A surface that mixes exposed hydrocarbon with acidic side chains poses a chemical problem: a binder must cover the nonpolar groups without leaving the charges cut off from water and unpaired. The target here, a carrier domain-containing protein from Paenibacillus, presents such a surface across its helices and loops.

Target sequence: MQEQIIAMISEIKDDAQLANRLNEHSSIMEDGGLDSLQLITFLLKVEERFDIEIDFEQFDFDFLESVTTFCNYISELQKTASV

Starting nanobody: QVQLQESGGGLVQAGGSLRLSCTTSGFVDDILFLSWFRQAPGEEREFVGRIIPGGDRIRYADSVKGRFTISRDNAKNTFYLQMNSLKTEDTAVYYCAALGLEDRRKYWGQGTQVTVSS

Modelled complex:
């Protein structure tokens, strides 16, 4: 999962070298360098890729503090999905 | 800074229709998610539906699919919840909620009461 998230960020930024600089501790916003539109694009891609629906009530920008934290959030959403 | 104001709640007979409005004080493009929730007395808050304004991606809770529709009017900075085929179990306080992109904060409206009588 972590590698997929990093690859998606690199794709959105159109920067293949970004994948070499990011790891499980990297901040998606700060180290990924996503602006507001890119963040929307990223979240939509995540919903499609992992067949999940991001929950507004549970979602927090703190989940973007690291790739690990965000992957944990995605995993929790997958556990509650009925598919 | 985003402010949300719901309106359009009221009393309606079962089978009837009602349209709720959520007016935002900011630009609509400053909102990552706009969501509708409801809370009946003695129950936990329940997700109703969500729109992602940037992509116009809309999702509904299973309990309201086919009966409720979310839409927006960017010219008025307003989001709508059209509620059709209302049932007594739809009785609740309805809230709009938004996740602001600029300040990265969650915003909640004050709620509007919807009462469906048989």
């Amino acid at each position: 999962m972590q590698e997929q998230i990093i690859a998606m960020i690199s794709e959105i930024k159109d920067d293949a070298q970004l994948a070499n600089r990011l790891n499980e501790h990297s901040s998606i916003m700060e180290d990924g360098g996503l602006d507001s539109l890119q963040l929307i694009t990223f979240l939509l891609k995540v919903e499609e890729r992992f067949d999940i629906e991001i929950d507004f009530e549970q979602f927090d920008f703190d989940f973007l503090e690291s790739v690990t934290t965000f992957c944990n959030y995605i995993s929790e959403l997958q556990k509650t999905a009925s598919v | 800074q985003v402010q949300l104001q719901e309106s359009g709640g009221g009393l309606v007979q079962a089978g009837g229709s009602l349209r709720l409005s959520c007016t935002t004080s900011g630009f609509v493009d400053d909102i990552l998610f706009l969501s509708w929730f409801r809370q009946a007395p003695g129950e936990e808050r329940e997700f109703v539906g969500r729109i992602i304004p940037g992509g116009d991606r809309i999702r509904y809770a299973d309990s309201v699919k086919g009966r409720f529709t979310i839409s927006r009017d960017n010219a008025k900075n307003t989001f709508y919840l059209q509620m059709n085929s209302l049932k007594t179990e739809d009785t609740a306080v309805y809230y709009c909620a938004a996740l602001g992109l600029e300040d990265r904060r969650k915003y909640w409206g004050q709620g509007t009461q919807v009462t469906v009588s048989s």

Every structure and every effect on binding described here is computed rather than measured. Residues are numbered sequentially along each chain, not by an antibody scheme. Each step edits the parent, the best nanobody so far.

## Step 1: Positions 100 and 101

The edits are G100→Y and L101→F, in CDR3. G100 grazes target F61, and L101 rests on target S36. The pair is predicted to improve binding and is kept.

F101 spreads over target M29, D35, S36 and L39, while Y100 remains marginal. Binder L32 also reaches target F61, and binder R104 forms a salt bridge with target E30. The broad phenyl ring probably covers this patch more fully, though neither edit is tested alone.

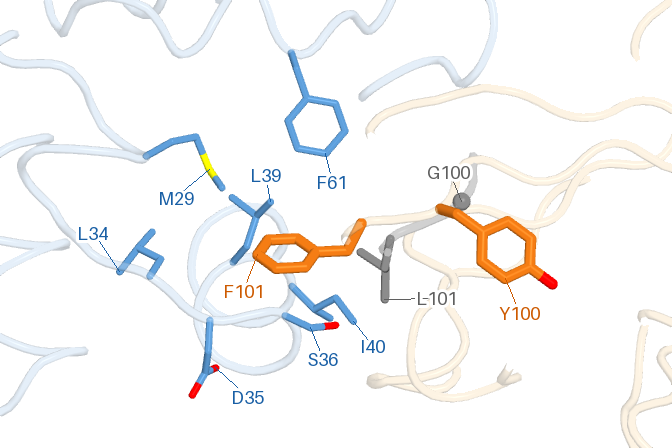
L101→F and G100→Y near target M29, S36, L39 and F61, with old side chains gray, new ones orange and target residues blue. Throughout, dashed lines are the polar contacts of just the one model drawn; the text follows the consensus of the predictions, so the two can differ.

## Step 2: Positions 32, 50 and 100

Next come L32→K, R50→K and Y100→F. In CDR1, L32 touches target L39, I40 and F61. In CDR2, R50 pairs with target E47 and hydrogen-bonds to the target I54 backbone. Y100 skims target F61.

The variant underperforms in silico and has no reliable pose. Placing a charge among nonpolar side chains at position 32 is one plausible cost.

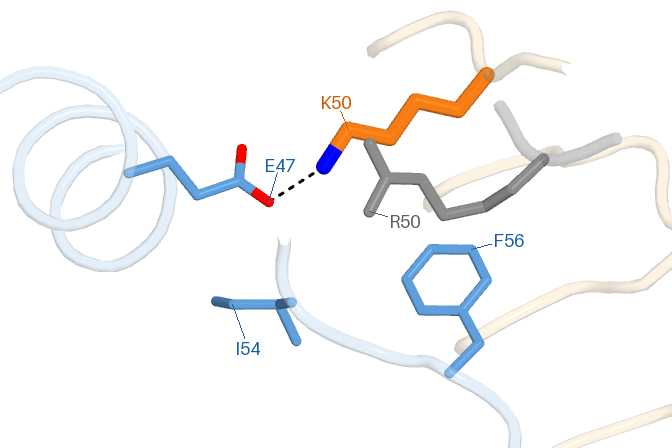
R50→K beside target E47, I54 and F56.

## Step 3: Positions 35 and 97

S35→T in CDR1 and A97→Y in CDR3 enlarge two residues lying against target F56. The calculation favors the pair, which joins the parent.

T35 hydrogen-bonds to target E57, and Y97 to its backbone. Binder F33, F47 and R50 also close around this glutamate, although its salt bridge with binder R45 is among the contacts lost. A snugger fit around E57 may outweigh those losses.

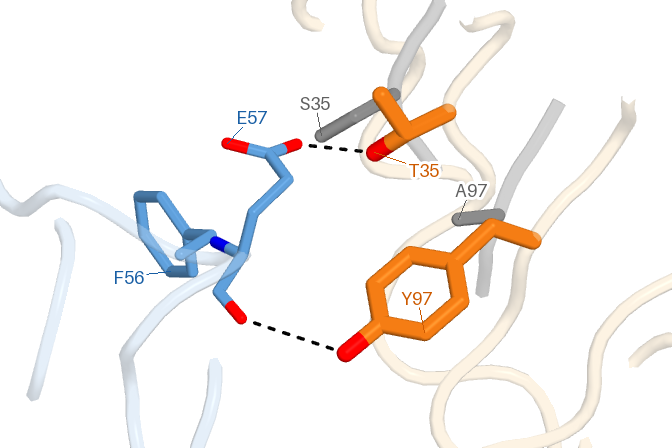
S35→T and A97→Y with target F56 and E57.

## Step 4: Positions 54 and 104

G54→M replaces a CDR2 glycine that brushes target L37 and I40. R104→F replaces the CDR3 arginine that pairs with target E30 and leans on F61. This design is predicted to bind far worse. Its placement is uncertain, but phenylalanine cannot form the salt bridge, which may contribute.

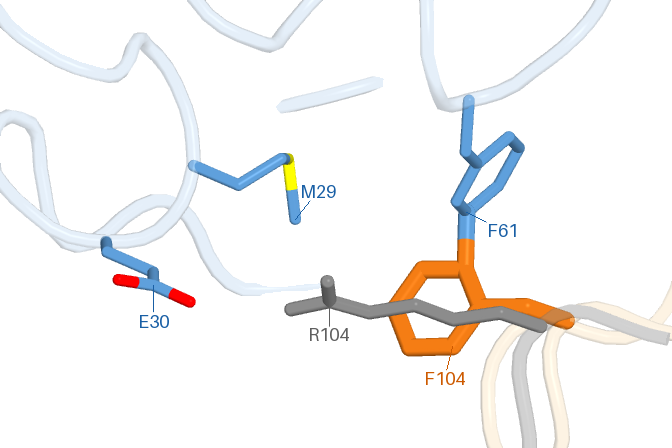
R104→F near target M29, E30 and F61.

## Step 5: Positions 54 and 57

G54→N alters the same glycine, and R57→K alters a CDR2 arginine that touches target L44 and pairs with E47. Together they are predicted to impair binding.

N54 adds little contact, and K57 loses the salt bridge, perhaps through its shorter reach. Binder T35 and F47 also release target E57, a loss that a new bridge from binder K106 to target D60 apparently cannot offset.

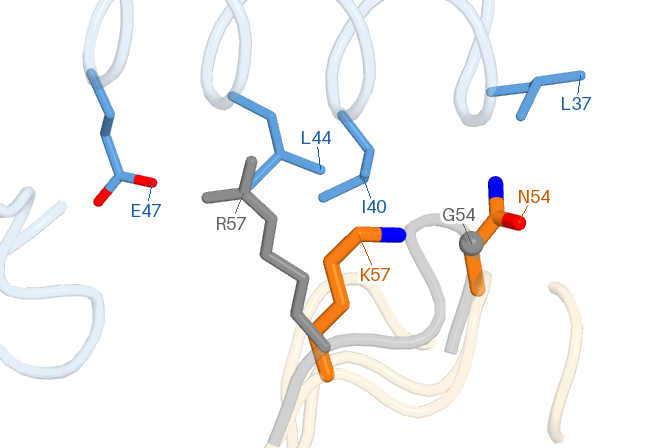
R57→K and G54→N with target L37, I40, L44 and E47.

## Step 6: Positions 57 and 106

R57→D reverses the charge facing target L44 and E47. K106→R changes a CDR3 lysine bonded to the target backbone at E57 and F59. The combination is predicted to be harmless but no help, so the parent stays.

R106 keeps the backbone bonds, while D57 only skims target L44. The bridge to E47 thus seems dispensable, unless R106 compensates, and its loss alone is a doubtful explanation for step 5.

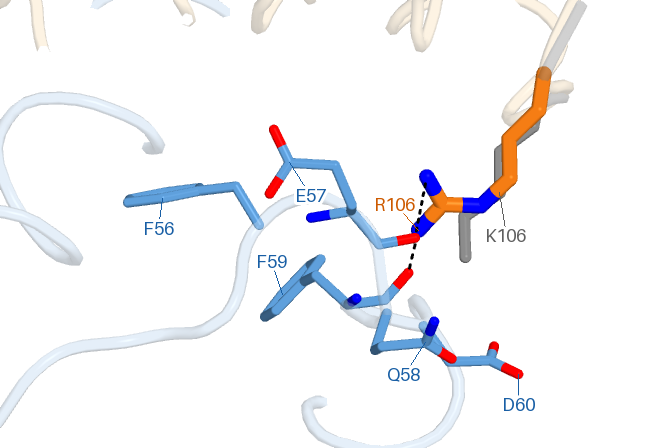
K106→R along target residues F56 to D60.

## Step 7: Positions 57, 101 and 104

This step combines R57→F, F101→K and R104→M. The arginines pair with target E47 and E30, respectively, and F101 covers the patch including target M29, L39 and F61. The calculation strongly disfavors the result and gives no dependable structure. Putting a charge on that largely nonpolar patch and giving up the E30 bridge are both possible causes.

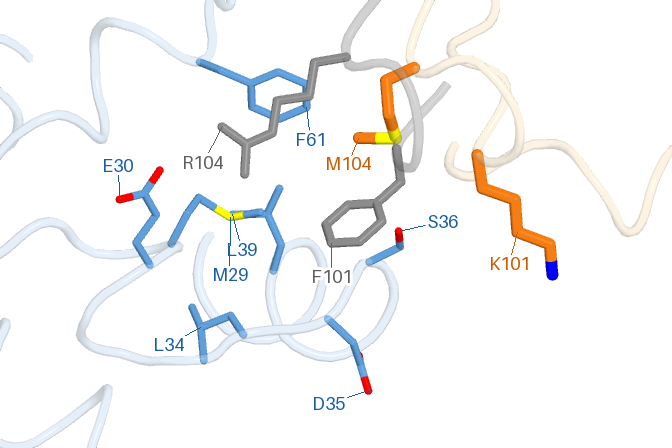
F101→K and R104→M near target M29, E30, L39 and F61.

## Step 8: Positions 54, 55 and 106

The edits are G54→V, G55→I and K106→R. The glycines make only glancing contact with the target helix bearing L37, I40 and L44, while K106 bonds to the target backbone at E57 and F59. The variant outperforms the parent in silico and replaces it.

V54 now lies against target L37 and I40, and I55 against I40. R106 adds a bond to the target F56 backbone. Burial of the helix face and added hydrogen bonding may both help.

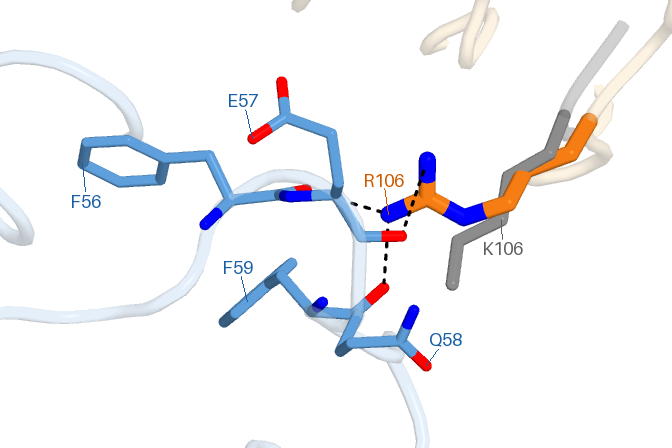
K106→R beside target F56, E57, Q58 and F59.

## Step 9: Positions 101 and 104

F101→Y adds a hydroxyl and R104→K shortens a cation. Both old residues touch target M29 and F61, and R104 pairs with target E30. These edits are predicted to be harmful.

Y101 gains a hydrogen bond to the target L34 backbone but leaves F61. K104 retains only target F61. The new bond seems poor payment for the lost packing and salt bridge.

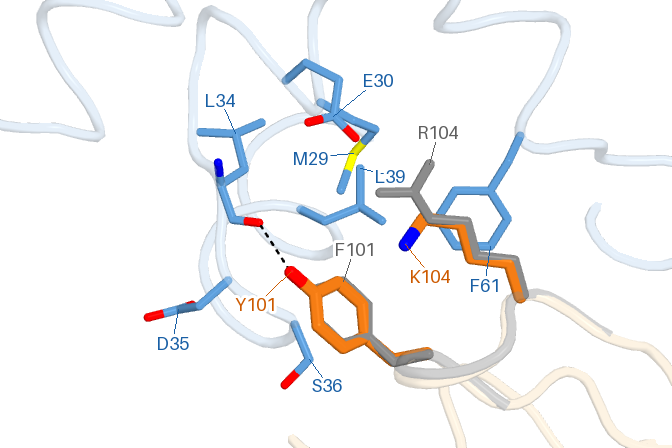
F101→Y and R104→K with target M29, E30, L34 and F61.

## Step 10: Positions 52, 97 and 100

I52→L accompanies Y97→D and Y100→S. I52, in CDR2, contacts target I40 and F56, while the tyrosines now only graze target E57 and F61. The design is predicted to bind worse.

L52 loses target F56 and scarcely reaches I40, D97 has no lasting contact, and S100 stays marginal. Looser packing may be responsible, as may an added acid near target E57.

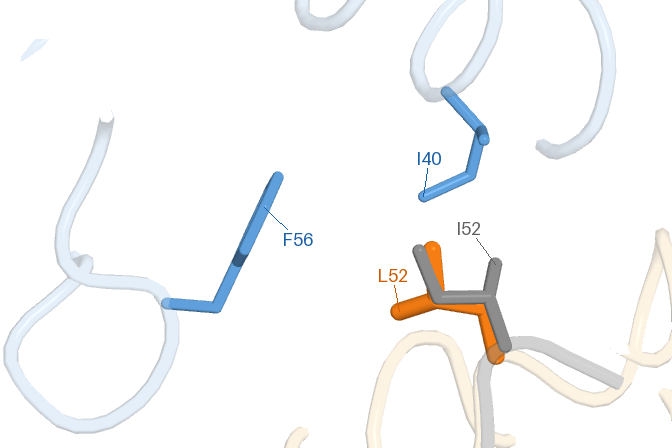
I52→L near target I40 and F56.

## Step 11: Positions 28, 33 and 102

Here V28→I and F33→I in CDR1 join E102→R in CDR3. Only F33 steadily touches the target, at I40 and F56. The set is predicted to be helpful and is carried forward.

I33 keeps only target F56, and the other two still make no steady contact, so the contacts do not explain the gain. A more positive charge may suit this acidic target.

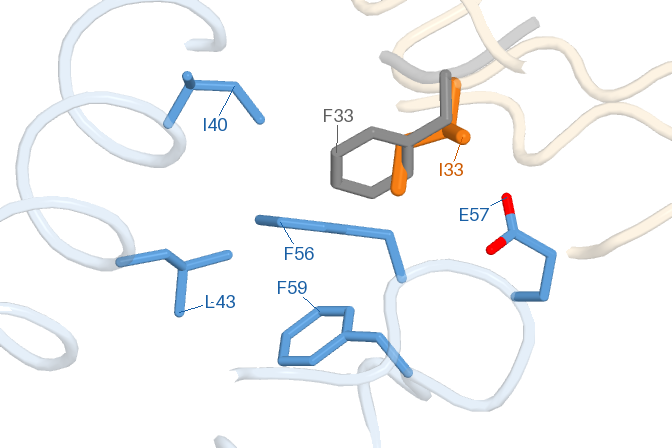
F33→I with target I40, F56 and E57.

## Step 12: Positions 54 and 55

V54→I and I55→W enlarge the residues covering target L37 and I40. The variant underperforms badly in silico.

I54 shifts to target S36 and L37, W55 spans target I40, T41 and L44, and binder R106 loses its bond to the target E57 backbone. The extra bulk may nudge the nanobody out of position.

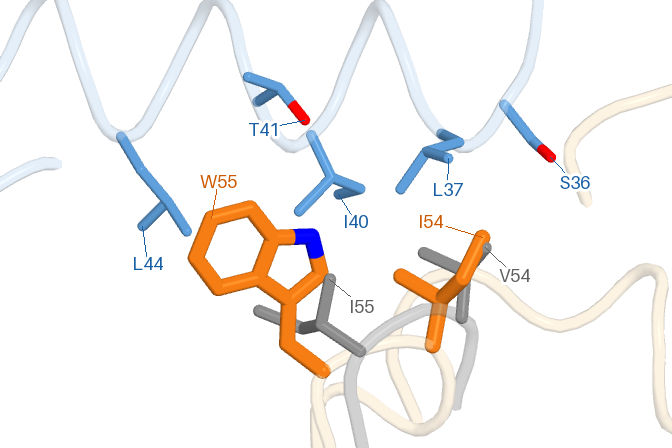
I55→W and V54→I against target S36, L37, I40, T41 and L44.

## Step 13: Positions 32, 33 and 50

The edits are L32→F, I33→Y and R50→K. L32 touches target S36, I40 and F61. I33 and R50 both touch target F56, and R50 now pairs with target E57. Binding is predicted to be far worse, and no trustworthy complex emerges. The rings may crowd the interface, or lysine may substitute poorly for arginine.

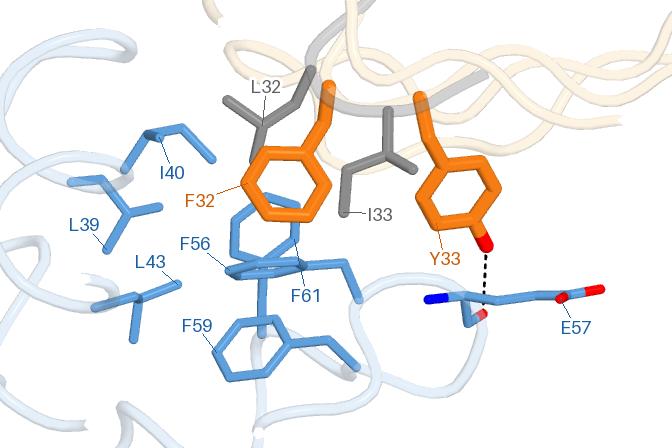
L32→F and I33→Y near target I40, F56 and F61.

## Step 14: Positions 50, 52 and 104

R50→N and R104→I replace the partners of target E57 and E30, while I52→Y enlarges a residue against target I40 and F56. The calculation heavily disfavors this set and leaves its pose unresolved. Removing the countercharges to both glutamates is a likely cost, though tyrosine's bulk could also matter.

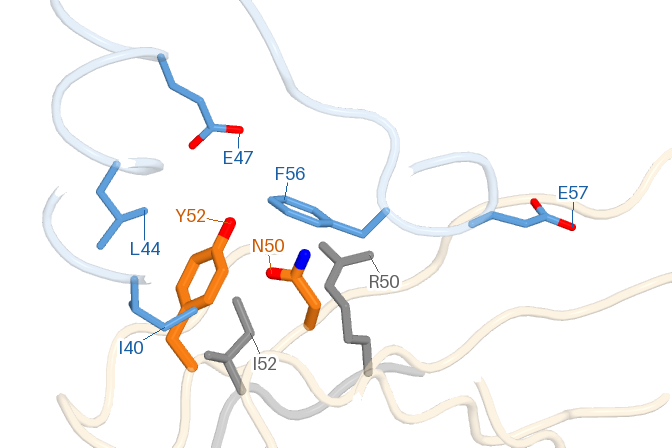
I52→Y and R50→N with target I40, F56 and E57.

## Step 15: Positions 33, 55 and 101

I33→V and I55→V trim residues touching target F56 and I40, respectively, and F101→Y modifies the ring over target M29, L39 and F61. The edits are predicted to impair binding.

Both valines keep their contacts, and V55 adds target L44. Y101 again trades target F61 for the L34 backbone, which suggests an unfavorable exchange.

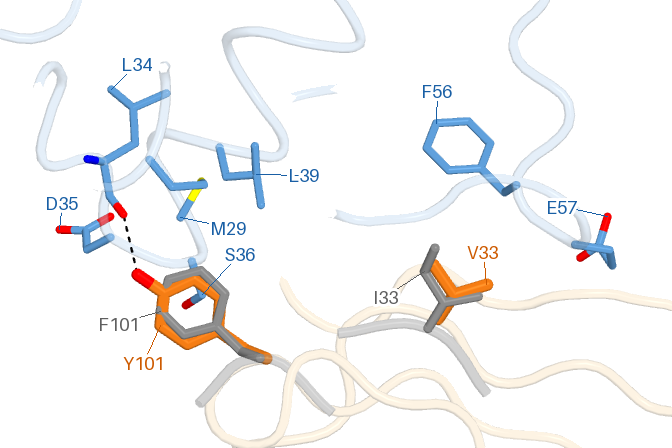
F101→Y and I33→V near target M29, L34, L39 and F56.

## Step 16: Positions 33, 35 and 101

I33→V and F101→Y recur, at the residues touching target F56 and F61, now with T35→S at a hydrogen-bond partner of target E57. This version is predicted to bind far worse.

V33 and Y101 behave as before, and S35 keeps its bond. However, binder R50 and R106 lose packing against target E57, and R106 releases the target F56 backbone. Comparison with step 15 suggests that threonine's methyl group helps organize this region.

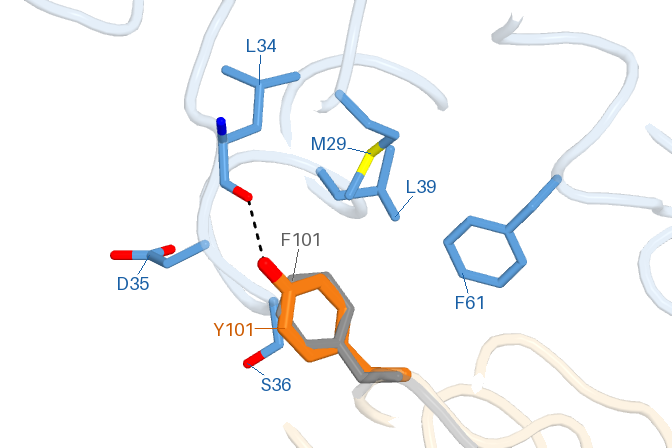
F101→Y with target M29, L34, L39 and F61.

## Step 17: Positions 35 and 101

T35→K lengthens the residue bonded to target E57, and F101→H changes the ring over target M29, L39 and F61. The pair is predicted to be very harmful, with no well-defined pose. Lysine may not fit where threonine does, and histidine may be too polar for its patch.

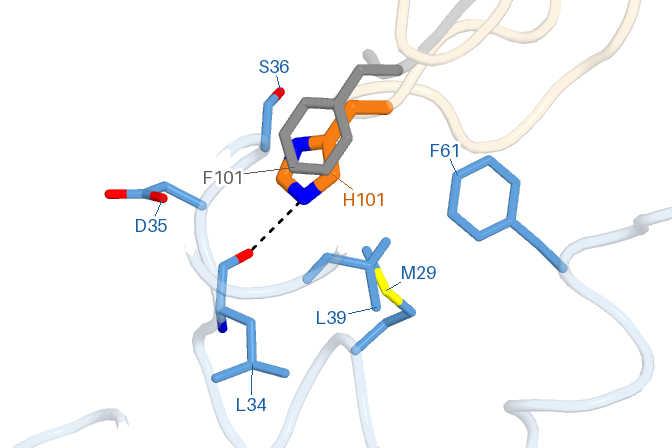
F101→H beside target M29, L39 and F61.

## Step 18: Positions 54 and 101

V54→L changes the contact with target L37 and I40, and F101→M replaces the ring over target M29, D35, S36, L39 and F61. The calculation disfavors the variant.

L54 exchanges target L37 for S36. M101 gains target I40 but loses M29, D35 and L39, and binder L32 slips off target S36 and F61. Both replacements are nonpolar, so shape probably matters too.

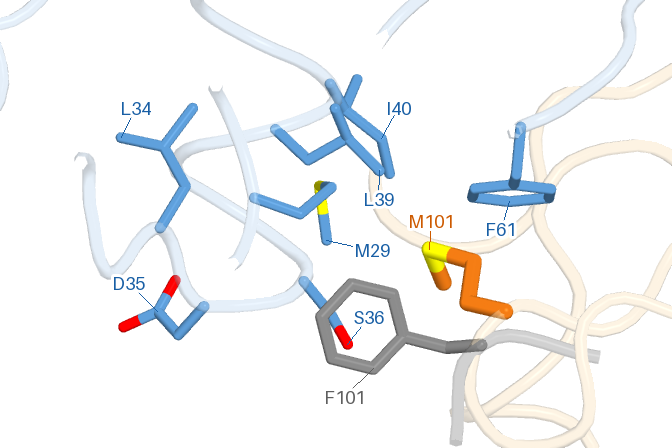
F101→M near target M29, S36, L39, I40 and F61.

## What the target asks of a binder

The best design is the parent made in step 11, which also carries the edits of steps 1, 3 and 8. It is predicted to bind far better than the starting nanobody, through a confidently modelled interface.

Final sequence: QVQLQESGGGLVQAGGSLRLSCTTSGFIDDILILTWFRQAPGEEREFVGRIIPVIDRIRYADSVKGRFTISRDNAKNTFYLQMNSLKTEDTAVYYCYALYFRDRRRYWGQGTQVTVSS

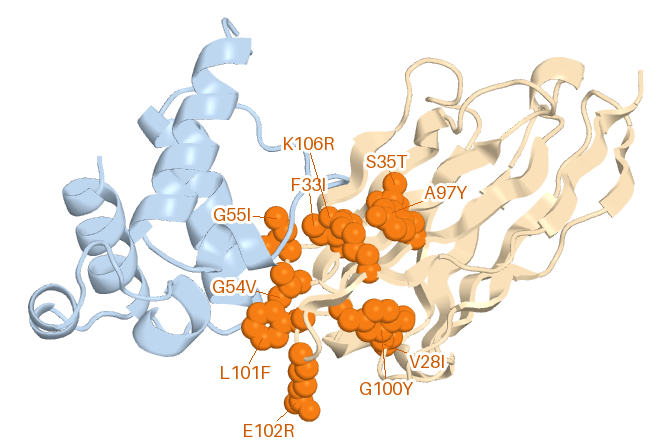
The final complex, with the target pale blue, the binder pale orange and side chains that differ from the start as orange spheres.

Because the edits come in groups, preferences at single positions are inferences. For nonpolar contact, the predictions favor phenylalanine at binder position 101, over target M29, L39 and F61. They also favor medium-sized aliphatic residues at binder positions 32, 33, 52, 54 and 55, which together cover target L37, I40 and F56.

For polar contact, they favor binder T35 and R50 at target E57, binder R104 at target E30, and binder R106 along the backbone of the target loop from F56 to F59. They disfavor designs that replace R50 or R104, put lysine at 32 or 35, enlarge V54 and I55, or exchange F101 for a more polar or flexible side chain.